Side-chain changes in a minibinder against a Siphonobacter sorting domain protein

The target is a secretion system C-terminal sorting domain-containing protein from Siphonobacter, or possibly one domain of it.

Target sequence: MKNFRYLLLALVFFACKKDKDPEIEKPEEPKKIYFTGITRTNTSGIIISTDSTDWKFNDTWVEQEEKLFSTTNETVCTTPHTHNIFAYPNPSDGIFSLYVKKDSATHVQIRLVDQDFKVILSRDTVFTGISLINVKATAPKDTIRMYYKFIDGTCVRKGHGDLLIQ

Starting binder, 80 residues: DPALAALLDELMDEEDDLQNEIAAYVEQVRAIEREMREHGHHHHNNHHDRKEIRELRKIIKVLKKEKEVVMKAIFAVQAA

Modelled complex:
Amino acid sequence: MKNFRYLLLALVFFACKKDKDPEIEKPEEPKKIYFTGITRTNTSGIIISTDSTDWKFNDTWVEQEEKLFSTTNETVCTTPHTHNIFAYPNPSDGIFSLYVKKDSATHVQIRLVDQDFKVILSRDTVFTGISLINVKATAPKDTIRMYYKFIDGTCVRKGHGDLLIQ
Amino acid sequence: DPALAALLDELMDEEDDLQNEIAAYVEQVRAIEREMREHGHHHHNNHHDRKEIRELRKIIKVLKKEKEVVMKAIFAVQAA
Repeated sequence: MKNFRYLLLALVFFACKKDKDPEIEKPEEPKKIYFTGITRTNTSGIIISTDSTDWKFNDTWVEQEEKLFSTTNETVCTTPHTHNIFAYPNPSDGIFSLYVKKDSATHVQIRLVDQDFKVILSRDTVFTGISLINVKATAPKDTIRMYYKFIDGTCVRKGHGDLLIQ
Repeated sequence: DPALAALLDELMDEEDDLQNEIAAYVEQVRAIEREMREHGHHHHNNHHDRKEIRELRKIIKVLKKEKEVVMKAIFAVQAA
């Protein structure tokens, strides 16, 4: 009688241990991006509505985001700047313009990724002004993320902007 | 060409100034609209507020048209 009750308690402990199946909770599986919205723009580059987290210069990146770029864990710039970046139209069909305002000595790099961090576009040089980007053939009809890095000598400014492809 | 690069920088500064000005007027409109919703009044103050919103929206429309012109100028300078 007593031994049977201890066996039931042991089975409960064993069952709780099995709820931690490592196949379900793989630690190396990439995390997904959870989008909060987009900054909407028209075909003329006019902002219709702003997502307060988009197209800024104050991101702190986790390892998965840092690894999108070849140089990682640089010193973050804390000084004022007049840089700017946005995309239009947003939403788009996968063809859009990227507006970049920077100083001549600033280097700009971008990575465009889907929700699962699959790289859609990689550019290590983006010039001042307006660049045409065409990812219509490769981007999903979904929200995607642009990560960007502005390199100001010995420090960097990091951000992201989300685009809706429809 | 250094002259075109300097013009591009000036146009992008103008774009920034226009966008900041537009955002400031849009926030003024939103502030008036919040006050009207929160108090729910339909007196003389609401008439004045609606008139003020209409005038602000006229200014915003003009500034947006100016921004469109500046955006086209930026594109044209790069194409040269």

The site on the target combines strand residues, including N84, F86, Y88, Y99, K101 and I130, with loop residues S44 to T50, T82, T128 and G129. The binder meets it with two helices. Each variant is made from the best design so far, called the baseline, and compared with it. All structures and outcomes here are computed predictions, and real binding may differ.

With K67A, the binder is predicted to hold the target more firmly. The helix 2 lysine lies against target I46 and hydrogen bonds to the G45 backbone, whereas alanine only grazes I46. Elsewhere, binder D16 gains a hydrogen bond to target N84, and target Y99 bonds to the binder's M12 backbone instead of E15. Removing the long side chain may let helix 1 settle better. K67A enters the baseline.

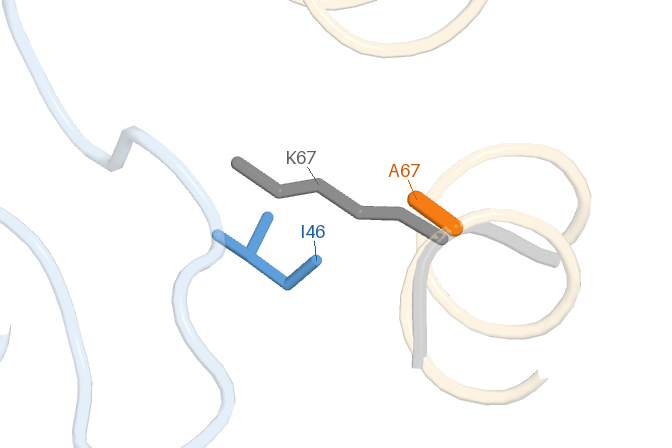
K67A beside target I46, with the old side chain gray, the new one orange and the target blue. These views use one predicted model apiece and draw its polar contacts as dashes; the description keeps to bonds found in a majority of the models.

With Q19N, the predicted association deteriorates sharply. On helix 1, glutamine hydrogen bonds to the target backbone at G45 and I47 and rests against I46 and I47. Asparagine has the same amide on a chain one carbon shorter and may not reach, although the variant has no reliable pose to confirm this.

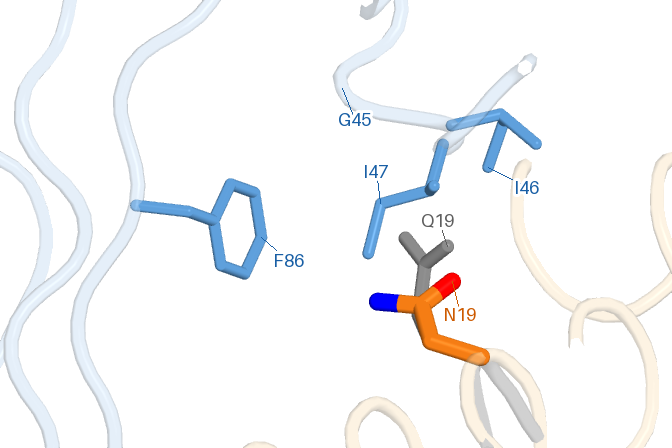
Q19N with target G45, I46, I47 and F86.

For D13R/E66Q, predicted binding moves steeply downward. D13 on helix 1 forms a salt bridge with target K101, while E66 on helix 2 has no lasting target contact. Arginine would put a positive charge beside that lysine, but the variant cannot be placed confidently, and the two mutations cannot be separated.

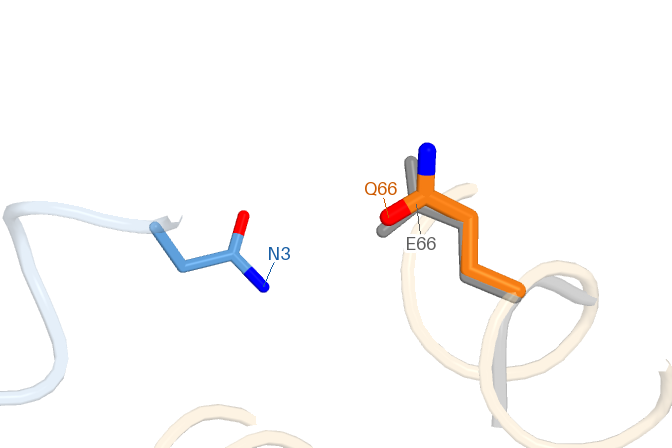
E66Q with target N3.

The affinity expected with D16N roughly equals that of the baseline. On helix 1, aspartate hydrogen bonds to target N84 and Y99 and pairs with K101. Asparagine keeps only the N84 contacts, while binder D9 picks up a salt bridge to K101, which may compensate. The baseline keeps D16.

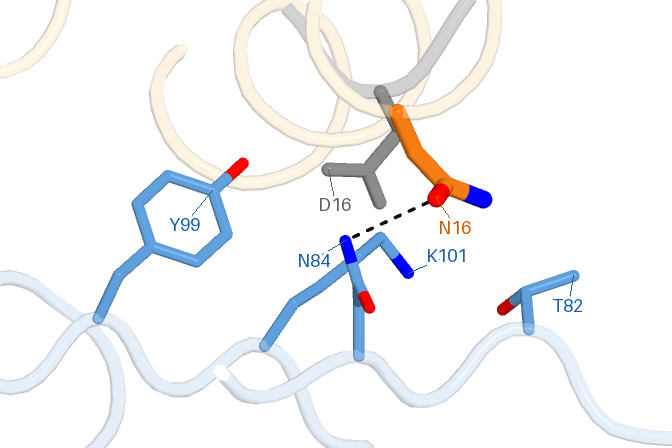
D16N among target T82, N84, Y99 and K101.

Y25W is predicted to leave affinity about where it is. Neither aromatic ring at this helix 1 position makes steady contact with the target, so the larger one apparently has nothing to add. Tyrosine stays.

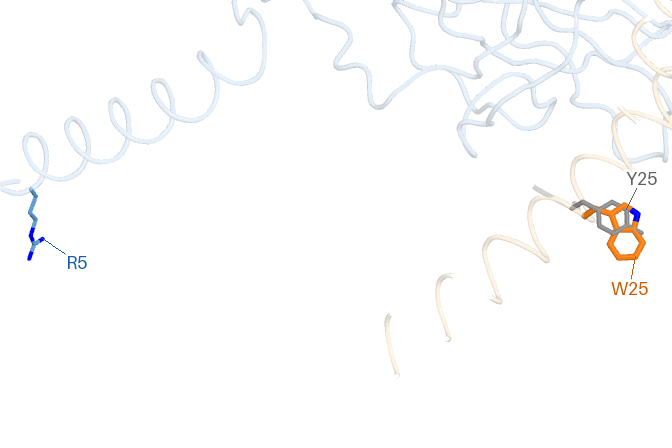
Y25W with target R5.

Computed binding strength for D16F/Q78A is far lower than for the baseline. Phenylalanine still touches target N84 and K101 but cannot make the aspartate's hydrogen bonds or salt bridge. On helix 2, alanine gives up the glutamine's hydrogen bond to the target I130 backbone and most of its packing against G129 and I130. Either loss could matter.

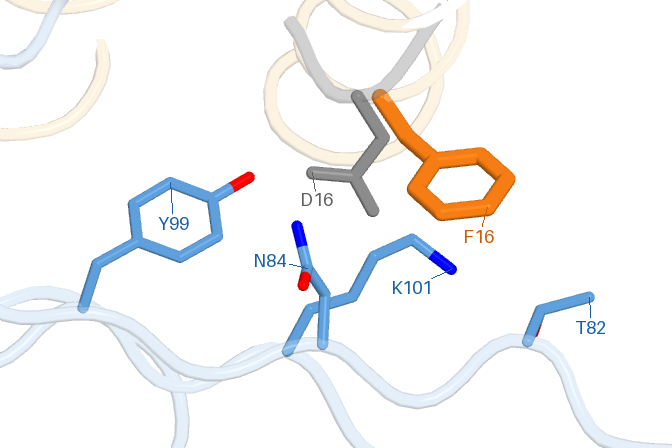
D16F among target T82, N84, Y99 and K101.

With Q19R/Q28D, the modelled binder holds the target much less firmly. Arginine lies against target I47 and F86 but lacks the glutamine's hydrogen bonds to the loop backbone. Binder position 28, also on helix 1, has no stable contact before or after. Taken with Q19N, this suggests that glutamine's length and amide both matter, though Q28D may contribute.

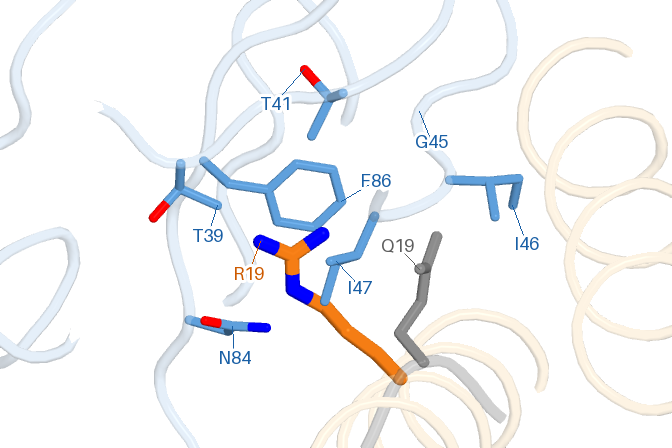
Q19R with target residues including G45, I46, I47 and F86.

With D13E, the computed association deteriorates greatly, and no dependable pose emerges. Glutamate retains the charge that pairs with target K101 and adds just one methylene group. Charge alone therefore seems insufficient here, and the shorter reach of aspartate may be important.

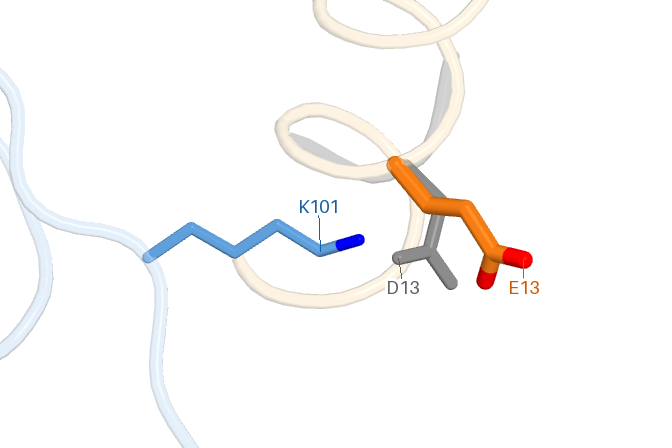
D13E with target K101.

For D16T/E66Y, the direction of predicted binding is strongly downward. Threonine removes the carboxylate that engages target N84, Y99 and K101, and its branched side chain is generally a poor fit for helices. Binder E66 has no steady contact to lose, but without a trustworthy pose or a separate test, neither mutation can take the blame.

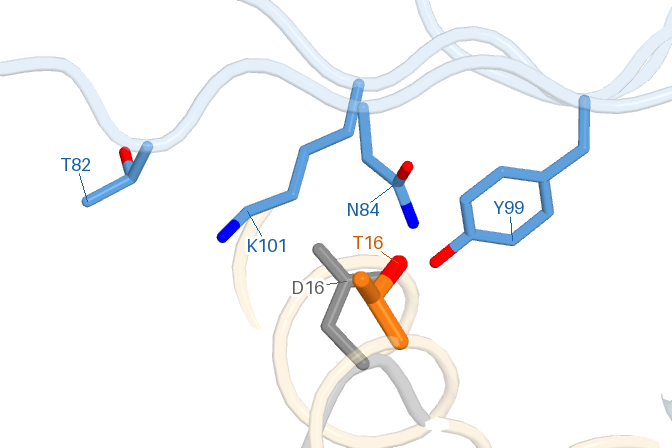
D16T among target T82, N84, Y99 and K101.

The affinity predicted for K64Q/M71Q trails the baseline by a wide margin. Both positions are on helix 2. At 64, glutamine rests on target I46 as lysine does. At 71, methionine nestles against target G45, F86, Y88 and Y99, whereas glutamine only brushes S44, G45 and Y88. A polar amide is probably a poor substitute for methionine on this aromatic patch.

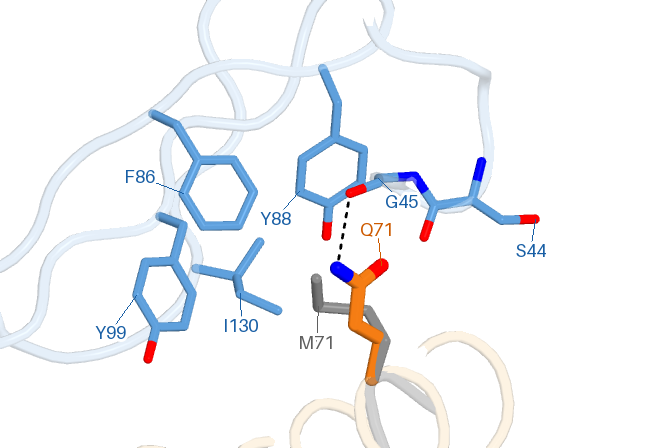
M71Q with target S44, G45, F86, Y88, Y99 and I130.

D16W is predicted to reduce affinity. Tryptophan leans on target N84 but makes none of the aspartate's polar contacts. Binder D9 pairs with target K101, just as in D16N, so the difference between these variants may lie in the lost N84 hydrogen bond or the added bulk.

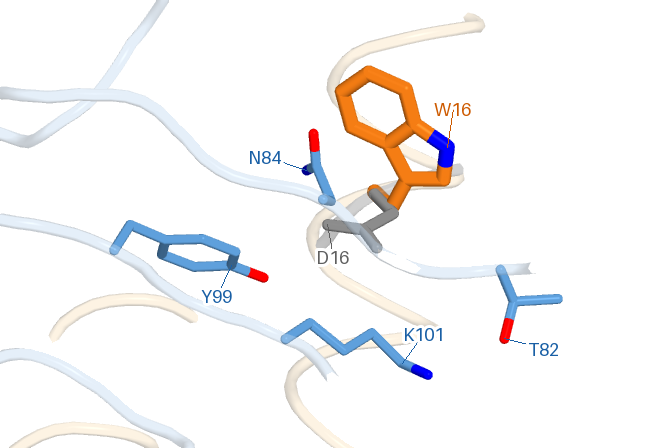
D16W among target T82, N84, Y99 and K101.

Modelled binding strength for E21I is far below the baseline. Neither residue at this helix 1 position touches the target consistently, and the only contact lost is the packing of binder D16 against target N84. The contacts do not explain so large a drop.

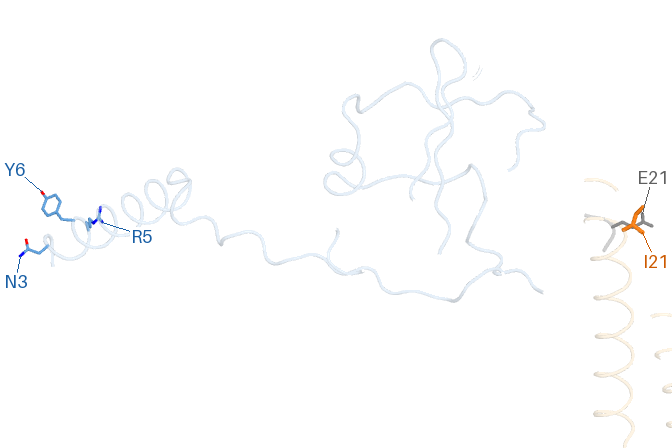
E21I with target N3, R5 and Y6.

With K64Q alone, the binder is expected to grip the target more firmly. Glutamine keeps the contact with target I46 and adds a hydrogen bond to the I47 backbone. Binder I22 now meets target I47, binder E27 bonds to target T50, and binder M12 regains target T128. Closer engagement of the loops seems to outweigh the loss of the salt bridge from binder D16 to target K101. K64Q joins K67A in the baseline, and the result points to M71Q as the damaging half of the earlier pair.

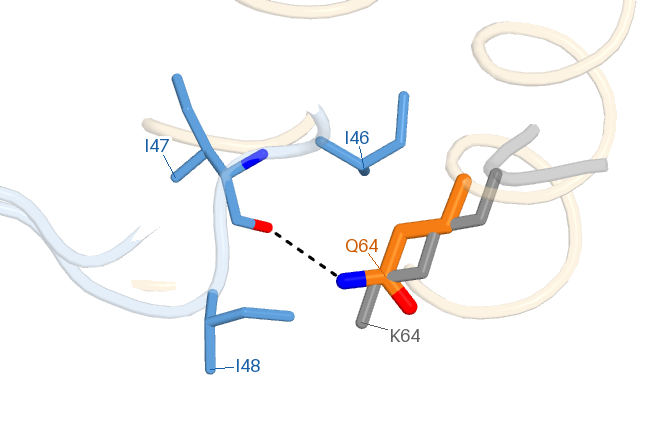
K64Q with target I46, I47 and I48.

With I22M/F75V, the predicted association holds about level. On helix 1, methionine contacts target I46 where isoleucine contacts I47. On helix 2, F75 has no steady contact in this baseline, and valine only skims target I130. Binder E27 and R30 lose their hydrogen bonds to target T50 at no evident net cost. Neither mutation is carried forward.

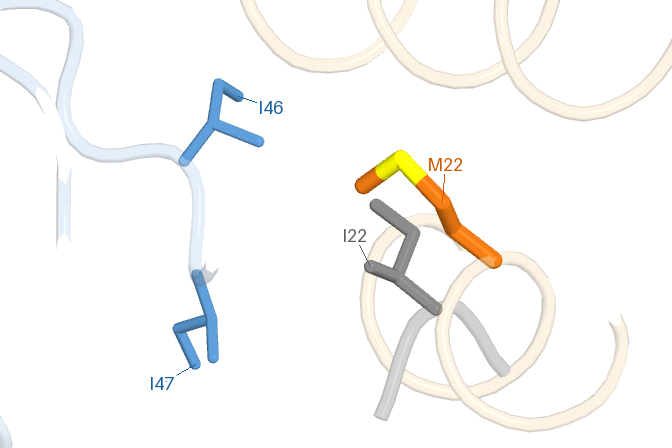
I22M with target I46 and I47.

For M12E, computed binding turns sharply downward. This helix 1 methionine lies across target Y99, K101, T128 and G129. Glutamate keeps the backbone hydrogen bond to Y99 and still touches Y99 and K101, but trades packing at T128 and G129 for hydrogen bonds. Those bonds probably do not repay the cost of taking a charge out of water and losing nonpolar contact.

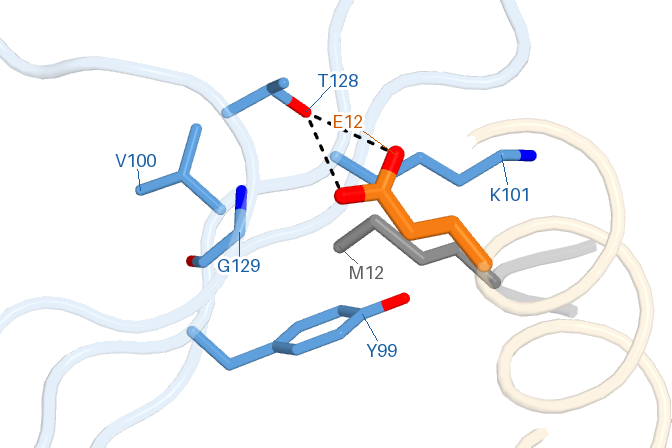
M12E with target Y99, V100, K101, T128 and G129.

The affinity predicted for E15F/R30Q exceeds that of the baseline. Both positions are on helix 1. Glutamate at 15 touches only target Y99, while phenylalanine reaches I46, F86 and Y99, a plausible match of a nonpolar ring to a largely aromatic surface. Glutamine at 30 keeps the arginine's hydrogen bond to the target T50 backbone, adds one to its side chain and rests against S49. Binder M71 also gains target S44 and I130, while binder E27 and E68 lose their bonds to target T50 and S44, respectively. Either mutation could supply the improvement, and both are kept.

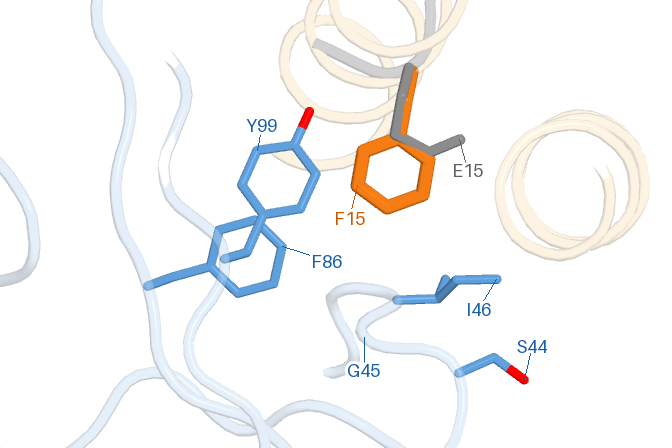
E15F with target S44, G45, I46, F86 and Y99.

The best design overall is E15F/R30Q/K64Q/K67A. It is predicted to bind far better than the start, and its interface is modelled with confidence.

Final sequence: DPALAALLDELMDEFDDLQNEIAAYVEQVQAIEREMREHGHHHHNNHHDRKEIRELRKIIKVLQKEAEVVMKAIFAVQAA

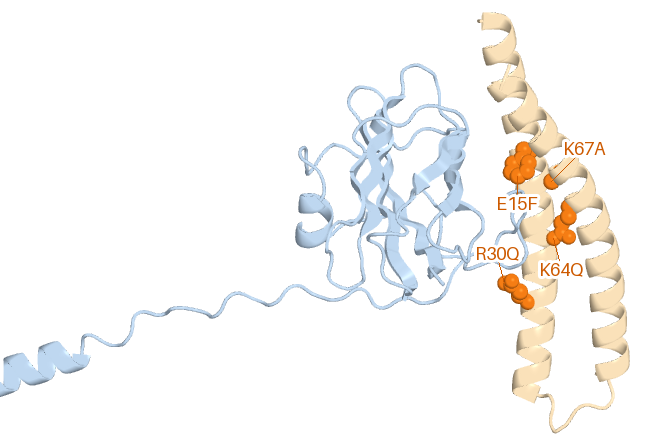
The whole final complex, with the target pale blue, the binder pale orange and the E15F/R30Q/K64Q/K67A side chains as orange spheres.

Against this target, the predictions favor a nonpolar center with well-fitted polar residues around it. Binder M12, F15 and M71 cover target Y99 and its neighbors, with binder F75 against target I130. Binder glutamines at 19, 30, 64 and 78 hydrogen bond to the target backbone at G45, I47, T50 and I130. Binder position 13 favors aspartate opposite target K101, and position 16 favors aspartate or asparagine able to bond to target N84. At binder position 67, small alanine does better than lysine.

The predictions argue against charged or polar replacements for M12 and M71, large aromatics at 16, and even one-carbon changes in length at 13 and 19. They also favor keeping E21 over isoleucine, although it makes no steady contact with the target.